The starting design is a 69-residue minibinder with two helices, and it has no reliably modelled position on its target, a Streptomycetaceae protein containing an N-terminal phage integrase SAM-like domain. All structures and changes in binding here come from computation, not measurement.

Target sequence: MVKKRNPNGSGTVTKRKDGRYQAAVYVPQPDGTRARKYVYGSTWLECDEKRQELVRRDRQNIPTPTRSAKLSEWLPYWLEHFIKPNRKRTTLDKYEMHIRLHLLPVLGSKTLEGVGTADVRRLIATVTKKVSVASAKESHLVLRTALSAAVR

Starting binder: MSRSRDRRILRRIEILLAFLDALLAAEEEGGDLSDADEEAREQRIFEAFSERWDKLIAEEEAEEEDDDE

Predicted starting complex, target first:
Amino acid sequence: MVKKRNPNGSGTVTKRKDGRYQAAVYVPQPDGTRARKYVYGSTWLECDEKRQELVRRDRQNIPTPTRSAKLSEWLPYWLEHFIKPNRKRTTLDKYEMHIRLHLLPVLGSKTLEGVGTADVRRLIATVTKKVSVASAKESHLVLRTALSAAVR
Amino acid sequence: MSRSRDRRILRRIEILLAFLDALLAAEEEGGDLSDADEEAREQRIFEAFSERWDKLIAEEEAEEEDDDE
């Protein structure tokens, strides 16, 4: 049976028979399932504020690859989870192109632990020679932004 | 212990981010430079950050000896 999906995955605030307001929020669990958590408030507004805060926390806890992961694993993950939801399609396509054509051939086999300053220099020199300084600056920015996300 | 590895990775990434930022800032400031002058500036930046990198690696080796792993 096909049903419309609940938009955005957020719960709704309902009033209970005892007079409290209740909302359900779905939260990921360590085993990969989602559990339903409840929040309560004496007013609709109080309950909705608690619901929104729990949704905010859930979004902040999006799993990331380990810091020992290869850049060939981190960079696609970063595109899917940080860029795709938040940036224009044209920006996503540009970042994907730089990752596929420029970053991965030089850095893809390196881990976050194993990449060093020589690898970064080699990336910049390679793109400058192969394409242009302007393209090297763009690849530079893409790598910087992705590594900043890995640190955070 | 994975905590030691995590500290090393984070410190290394911080140097790489600073290096990337320095390269971008130099490109923005040196738009009028010749190709040779621009390459010389990038070489100096690379050498400075390579020294920071080598110092960090030496500090990590000293920490590993203290941790007795």

Every replacement is in the binder, and residues numbered above 100 always belong to the target. Each variant is built from and compared with the incumbent, the best design so far.

Q: What effect does I9L have on predicted affinity?

A: None that is discernible, so the starting design stays. Exchanging these similar hydrophobic side chains in the first helix leaves the binder's placement uncertain.

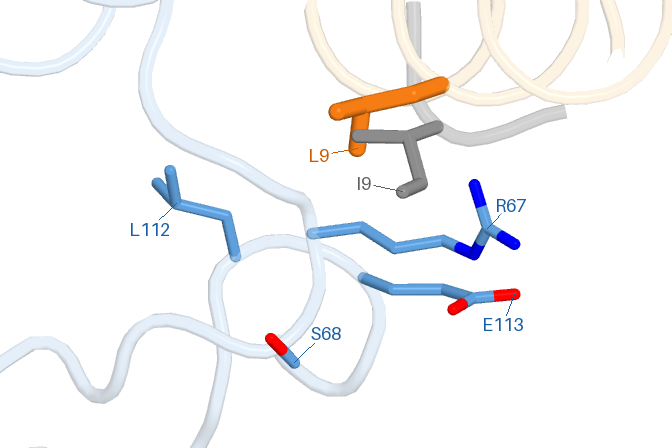
I9L with target L112 and E113, showing the old side chain in gray, the new one in orange and target residues in blue. Here and below, any dashes link polar atoms that lie close in one sampled model; the discussion ignores those that don't recur across predictions.

Q: Is the variant with L16Y, F46M and F49M a stronger binder?

A: No, it is predicted to be weaker and is dropped. The first helix gains an aromatic ring and the second loses two, but neither design docks clearly enough to suggest a cause.

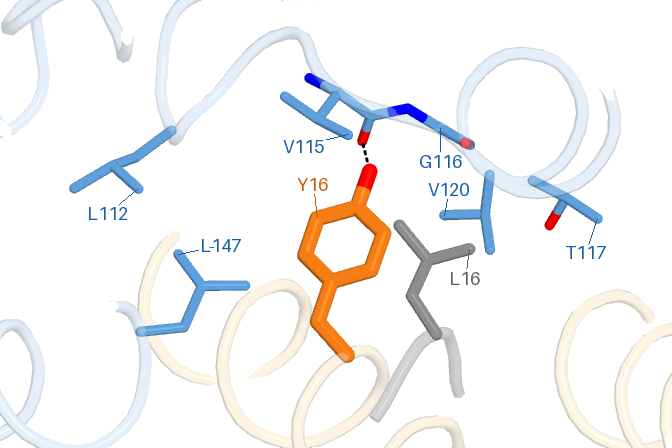
L16Y with target V115, G116 and T117.

Q: In which direction do R8K, R12L and L23M push binding?

A: Downward, by prediction, so none is kept. All lie in the first helix, and without a settled arrangement their effects cannot be traced to contacts.

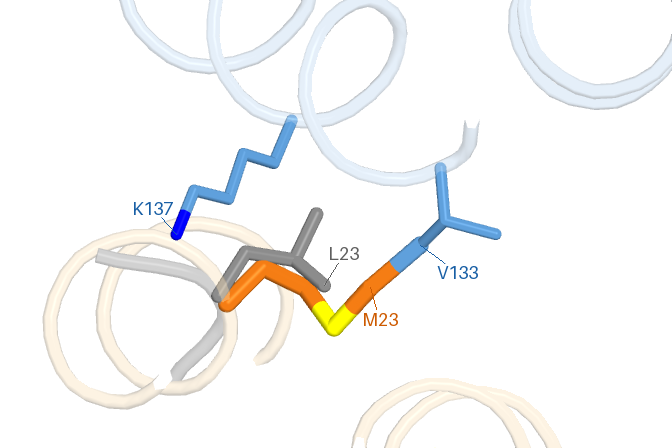
L23M with target V133 and K137.

Q: Do D6R, L17F and A25E make a better or a worse binder?

A: A better one in the prediction, and it becomes the incumbent. The first helix now has a defined seat. F17 rests against target H140, R144 and L147, while R6 touches V151 and hydrogen-bonds to its backbone. E25 makes no lasting contact. The broad ring and arginine's long reach plausibly anchor the helix, though no replacement can be credited alone.

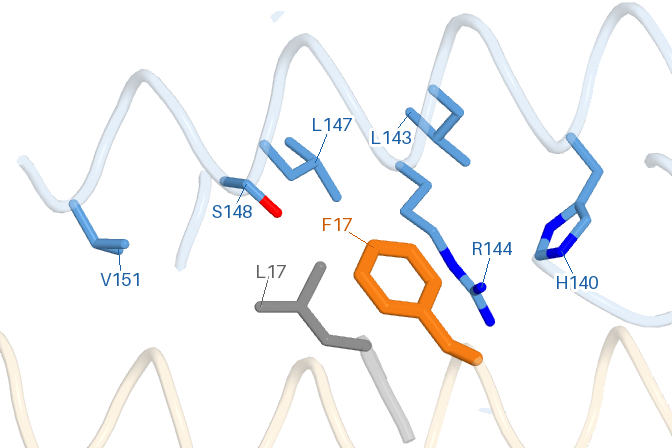
L17F with target H140, R144 and L147.

Q: Would the L24D variant bind better or worse than the incumbent?

A: Worse, as computed, so L24 stays. This first-helix leucine nestles against target I124, A136, K137 and H140, whereas with aspartate the binder has no dependable placement. A short, charged group probably suits this partly hydrophobic patch poorly.

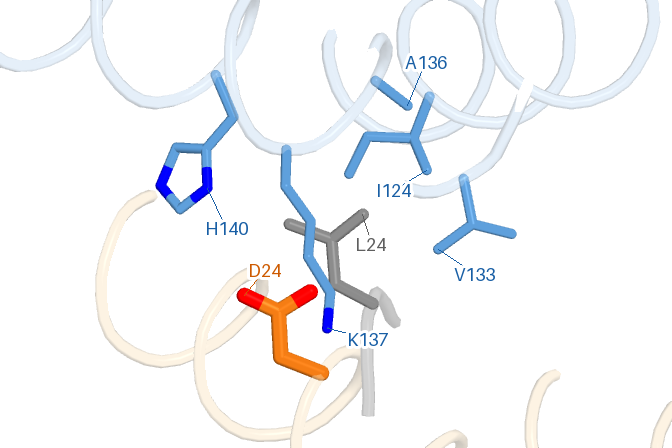
L24D with target I124, A136, K137 and H140.

Q: Could F19G with D21Y weaken the interaction?

A: Yes, a large loss is predicted, and both are discarded. In the incumbent's first helix, F19 covers target T117, V120 and R121, while D21 hydrogen-bonds to H140 and forms a salt bridge with R144. The variant no longer docks clearly. Glycine removes the ring and can loosen a helix, and tyrosine removes the charge, so either may be responsible.

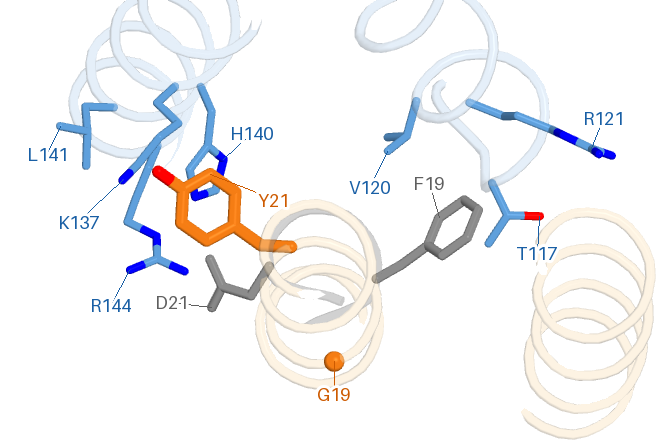
F19G and D21Y with target T117, V120, R121, H140 and R144.

Q: How does F17K affect affinity?

A: Predicted affinity decreases, and F17 is retained. Lysine still touches target R144 but gives up H140 and L147, and binder R6 stops packing against V151. Placing a positive charge beside R144 likely adds repulsion to the cost of losing the ring.

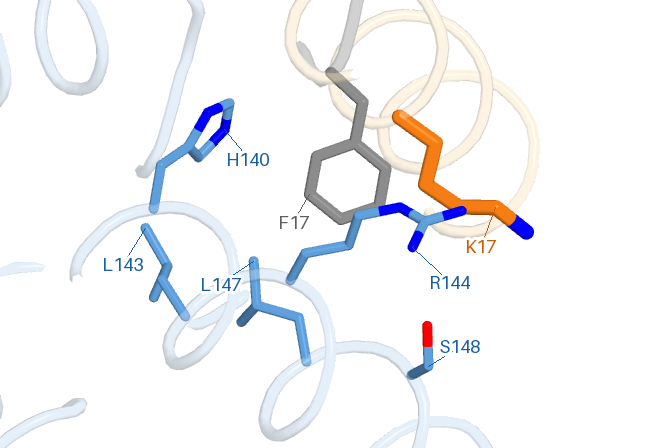
F17K with target H140, R144 and L147.

Q: Does combining R8K and F49L give a stronger binder?

A: No, it is predicted to be far weaker, and the incumbent stands. R8 has no persistent target contact, and F49 in the second helix only grazes T117, yet the variant's placement becomes uncertain. These contacts do not explain so large a loss.

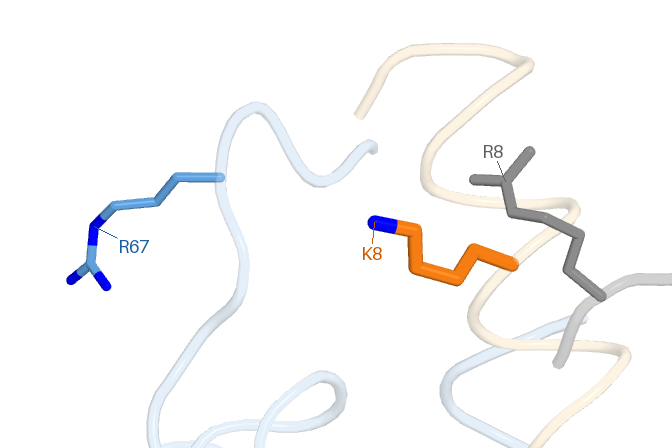
R8K with target R67.

Q: Which way does I9Y move binding?

A: Downward, in the prediction, so I9 remains. Isoleucine lies against target E113 and V151, while tyrosine meets L112 and V151. Binder I13 gains packing against V151 as R6 loses it. The bulkier ring may nudge this end of the helix into a poorer fit.

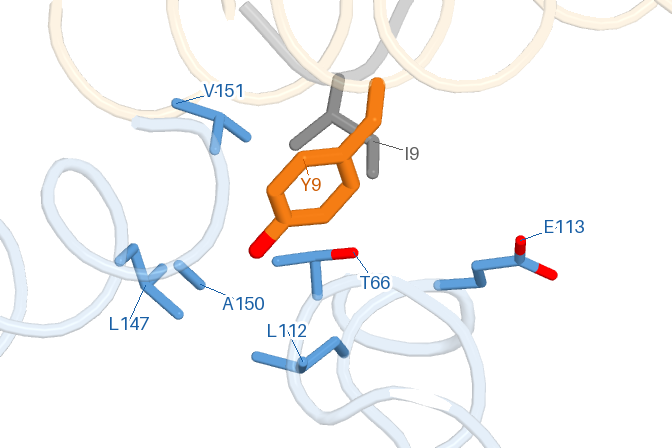
I9Y with target L112, E113 and V151.

Q: Does R12Q turn this into a better or a worse binder?

A: A far worse one, as computed, and it is set aside. R12 in the first helix hydrogen-bonds to the backbone of target E113, and with glutamine no reliable arrangement emerges. The shorter, neutral side chain may be unable to maintain that link.

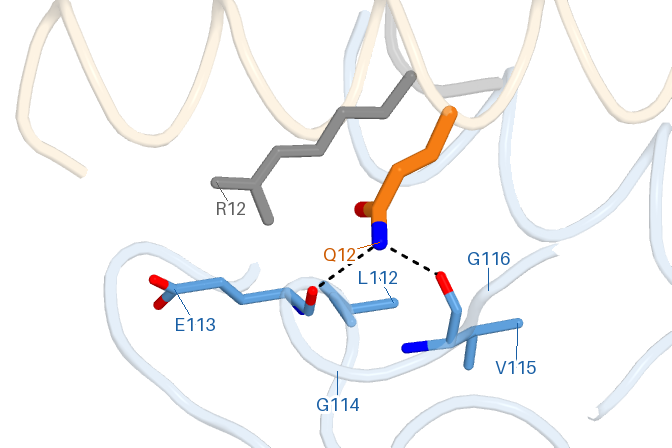
R12Q with target E113, G114 and V115.

Q: Would I13F with L24I bind better or worse than the incumbent?

A: Far better, by prediction, making this the new incumbent. In the first helix, I13 only brushes target L147 and V151, whereas F13 presses against both and reaches L112. I24 keeps leucine's contacts with I124, A136 and K137 but loses H140. Elsewhere, binder E42 gains packing against R121, and S50 loses its hydrogen bond to T117. Fuller coverage of a hydrophobic patch by F13 is a plausible reason, but the two replacements are not separated here.

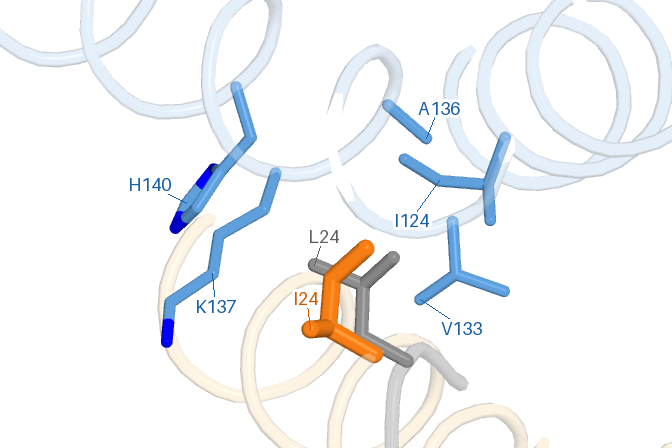
L24I with target I124, A136, K137 and H140.

Q: Could I9F, F17L and E47D together weaken the interaction?

A: Yes, they are expected to weaken it greatly, and none is kept. Beforehand, I9 touches target E113 and V151, F17 touches R144 and L147, and E47 in the second helix has no regular target partner. Afterward, the binder lacks a clear seat. Extra bulk at position 9 or the missing ring at 17 would each fit earlier results.

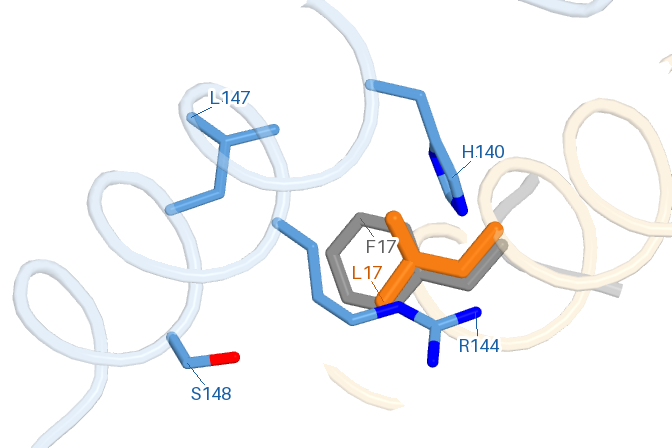
F17L with target H140, R144 and L147.

Q: What does E51R do to affinity?

A: It has no discernible predicted effect, so E51 stays. Neither side chain at this second-helix position consistently reaches the target, which probably explains why reversing the charge is tolerated. Binder R5 picks up a contact with target S68, without evident benefit.

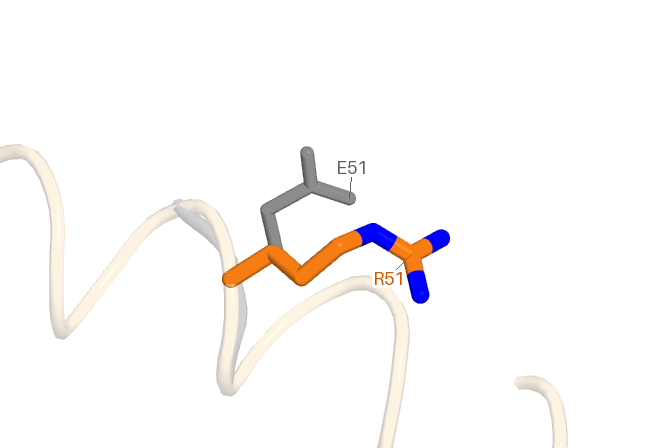
E51R, with no target residue near enough to be drawn.

Q: Is the E28F variant a stronger binder?

A: No, it is modelled as much weaker and is dropped. E28 in the first helix forms a salt bridge with target K137, which phenylalanine trades for contact with V133. Binder I9 gains L112, while E42 loses its packing against R121. The new hydrophobic contacts apparently cannot make up for the charge pair.

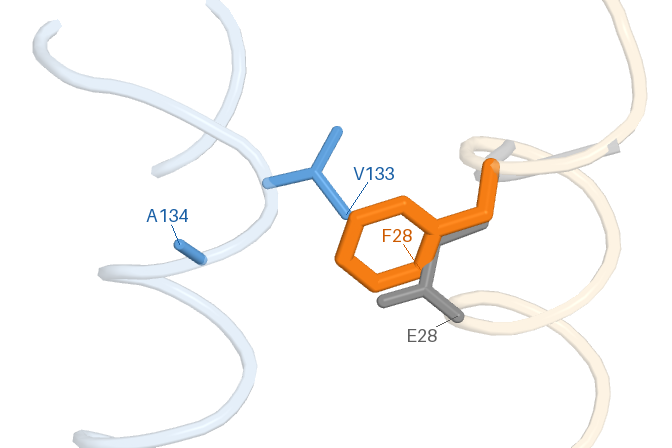
E28F with target V133 and A134.

Q: In which direction does E27L push binding?

A: Upward, as predicted, and this variant becomes the incumbent. Both side chains reach from the first helix to target V133, but leucine is probably the better match for that nonpolar neighbour. Contacts also shift elsewhere: binder L23 meets R121, F46 meets A118, and S50 regains its hydrogen bond to T117. Meanwhile, L16 leaves V120, and E42 loses its packing and salt bridge with R121.

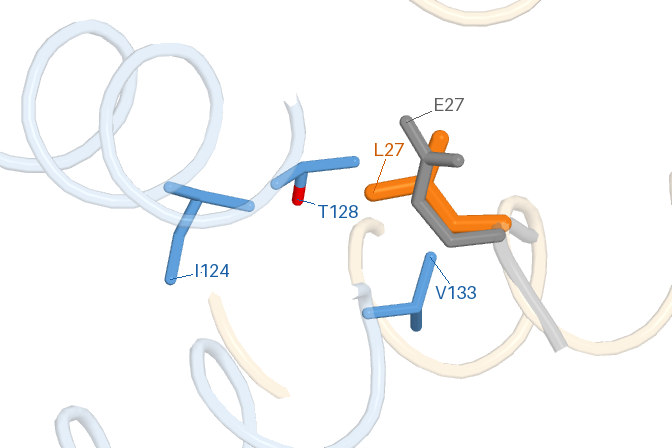
E27L with target I124, T128 and V133.

Q: Does F13M yield a better or a worse binder?

A: A worse one, by computation, so F13 stays. Methionine keeps target L147 and V151 and adds S148, while binder F17 gains H140. However, L23 parts from R121, and W53 from V115. A rigid ring may seat the binder better than a flexible chain, even one that touches more neighbours.

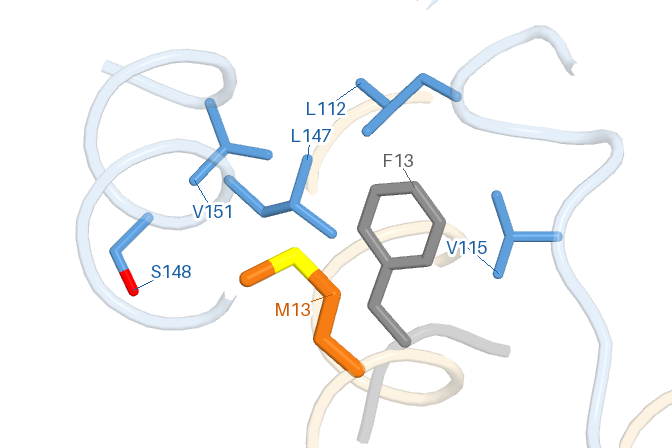
F13M with target L147, S148 and V151.

Q: Would M1S with L10A bind better or worse than the incumbent?

A: Neither; predicted binding is about the same, and the incumbent is retained. M1, in the terminal loop, just skims target A150, and serine makes no lasting contact. In the first helix, A10 still touches V151 as leucine does, suggesting that bulk matters little there. Binder L23 loses contact with R121 at no clear cost.

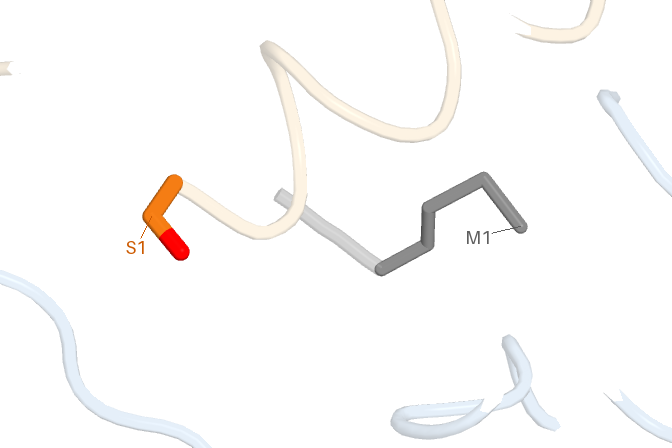
M1S, with no target residue close enough to be shown.

The best design overall carries D6R, I13F, L17F, L24I, A25E and E27L. It has a confidently modelled interface and is predicted to bind far better than the start.

Final binder: MSRSRRRRILRRFEILFAFLDALIEALEEGGDLSDADEEAREQRIFEAFSERWDKLIAEEEAEEEDDDE

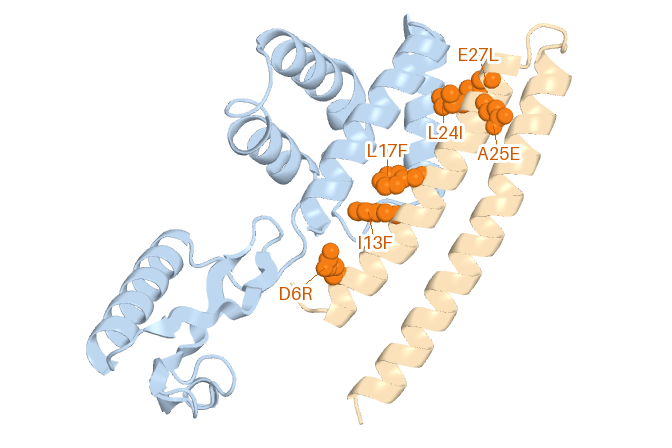
The final complex, with the target in pale blue, the binder in pale orange and side chains that differ from the start as orange spheres.

Against this target, the predictions favor a first helix with a long hydrophobic face. Phenylalanines at binder positions 13 and 17 cover target L147, V151 and R144, while aliphatic side chains at 24 and 27 meet I124, A136 and V133. Binder L16, F19, L20 and L23 fill the middle of this face, and the second helix adds F46, S50 and W53 around target T117.

The predictions also favor keeping polar partners alongside that face: arginines at 6 and 12 for the target backbone at V151 and E113, and acidic residues at 21 and 28 for R144 and K137. Of these, only positions 12 and 28 are tested alone. Positions 1, 10 and 51 appear tolerant of the replacements tried.

The replacements to avoid, on these predictions, are lysine at 17 beside target R144, aspartate at 24, tyrosine at 9 and methionine at 13, along with those that give up the backbone hydrogen bond of R12 or the salt bridge of E28.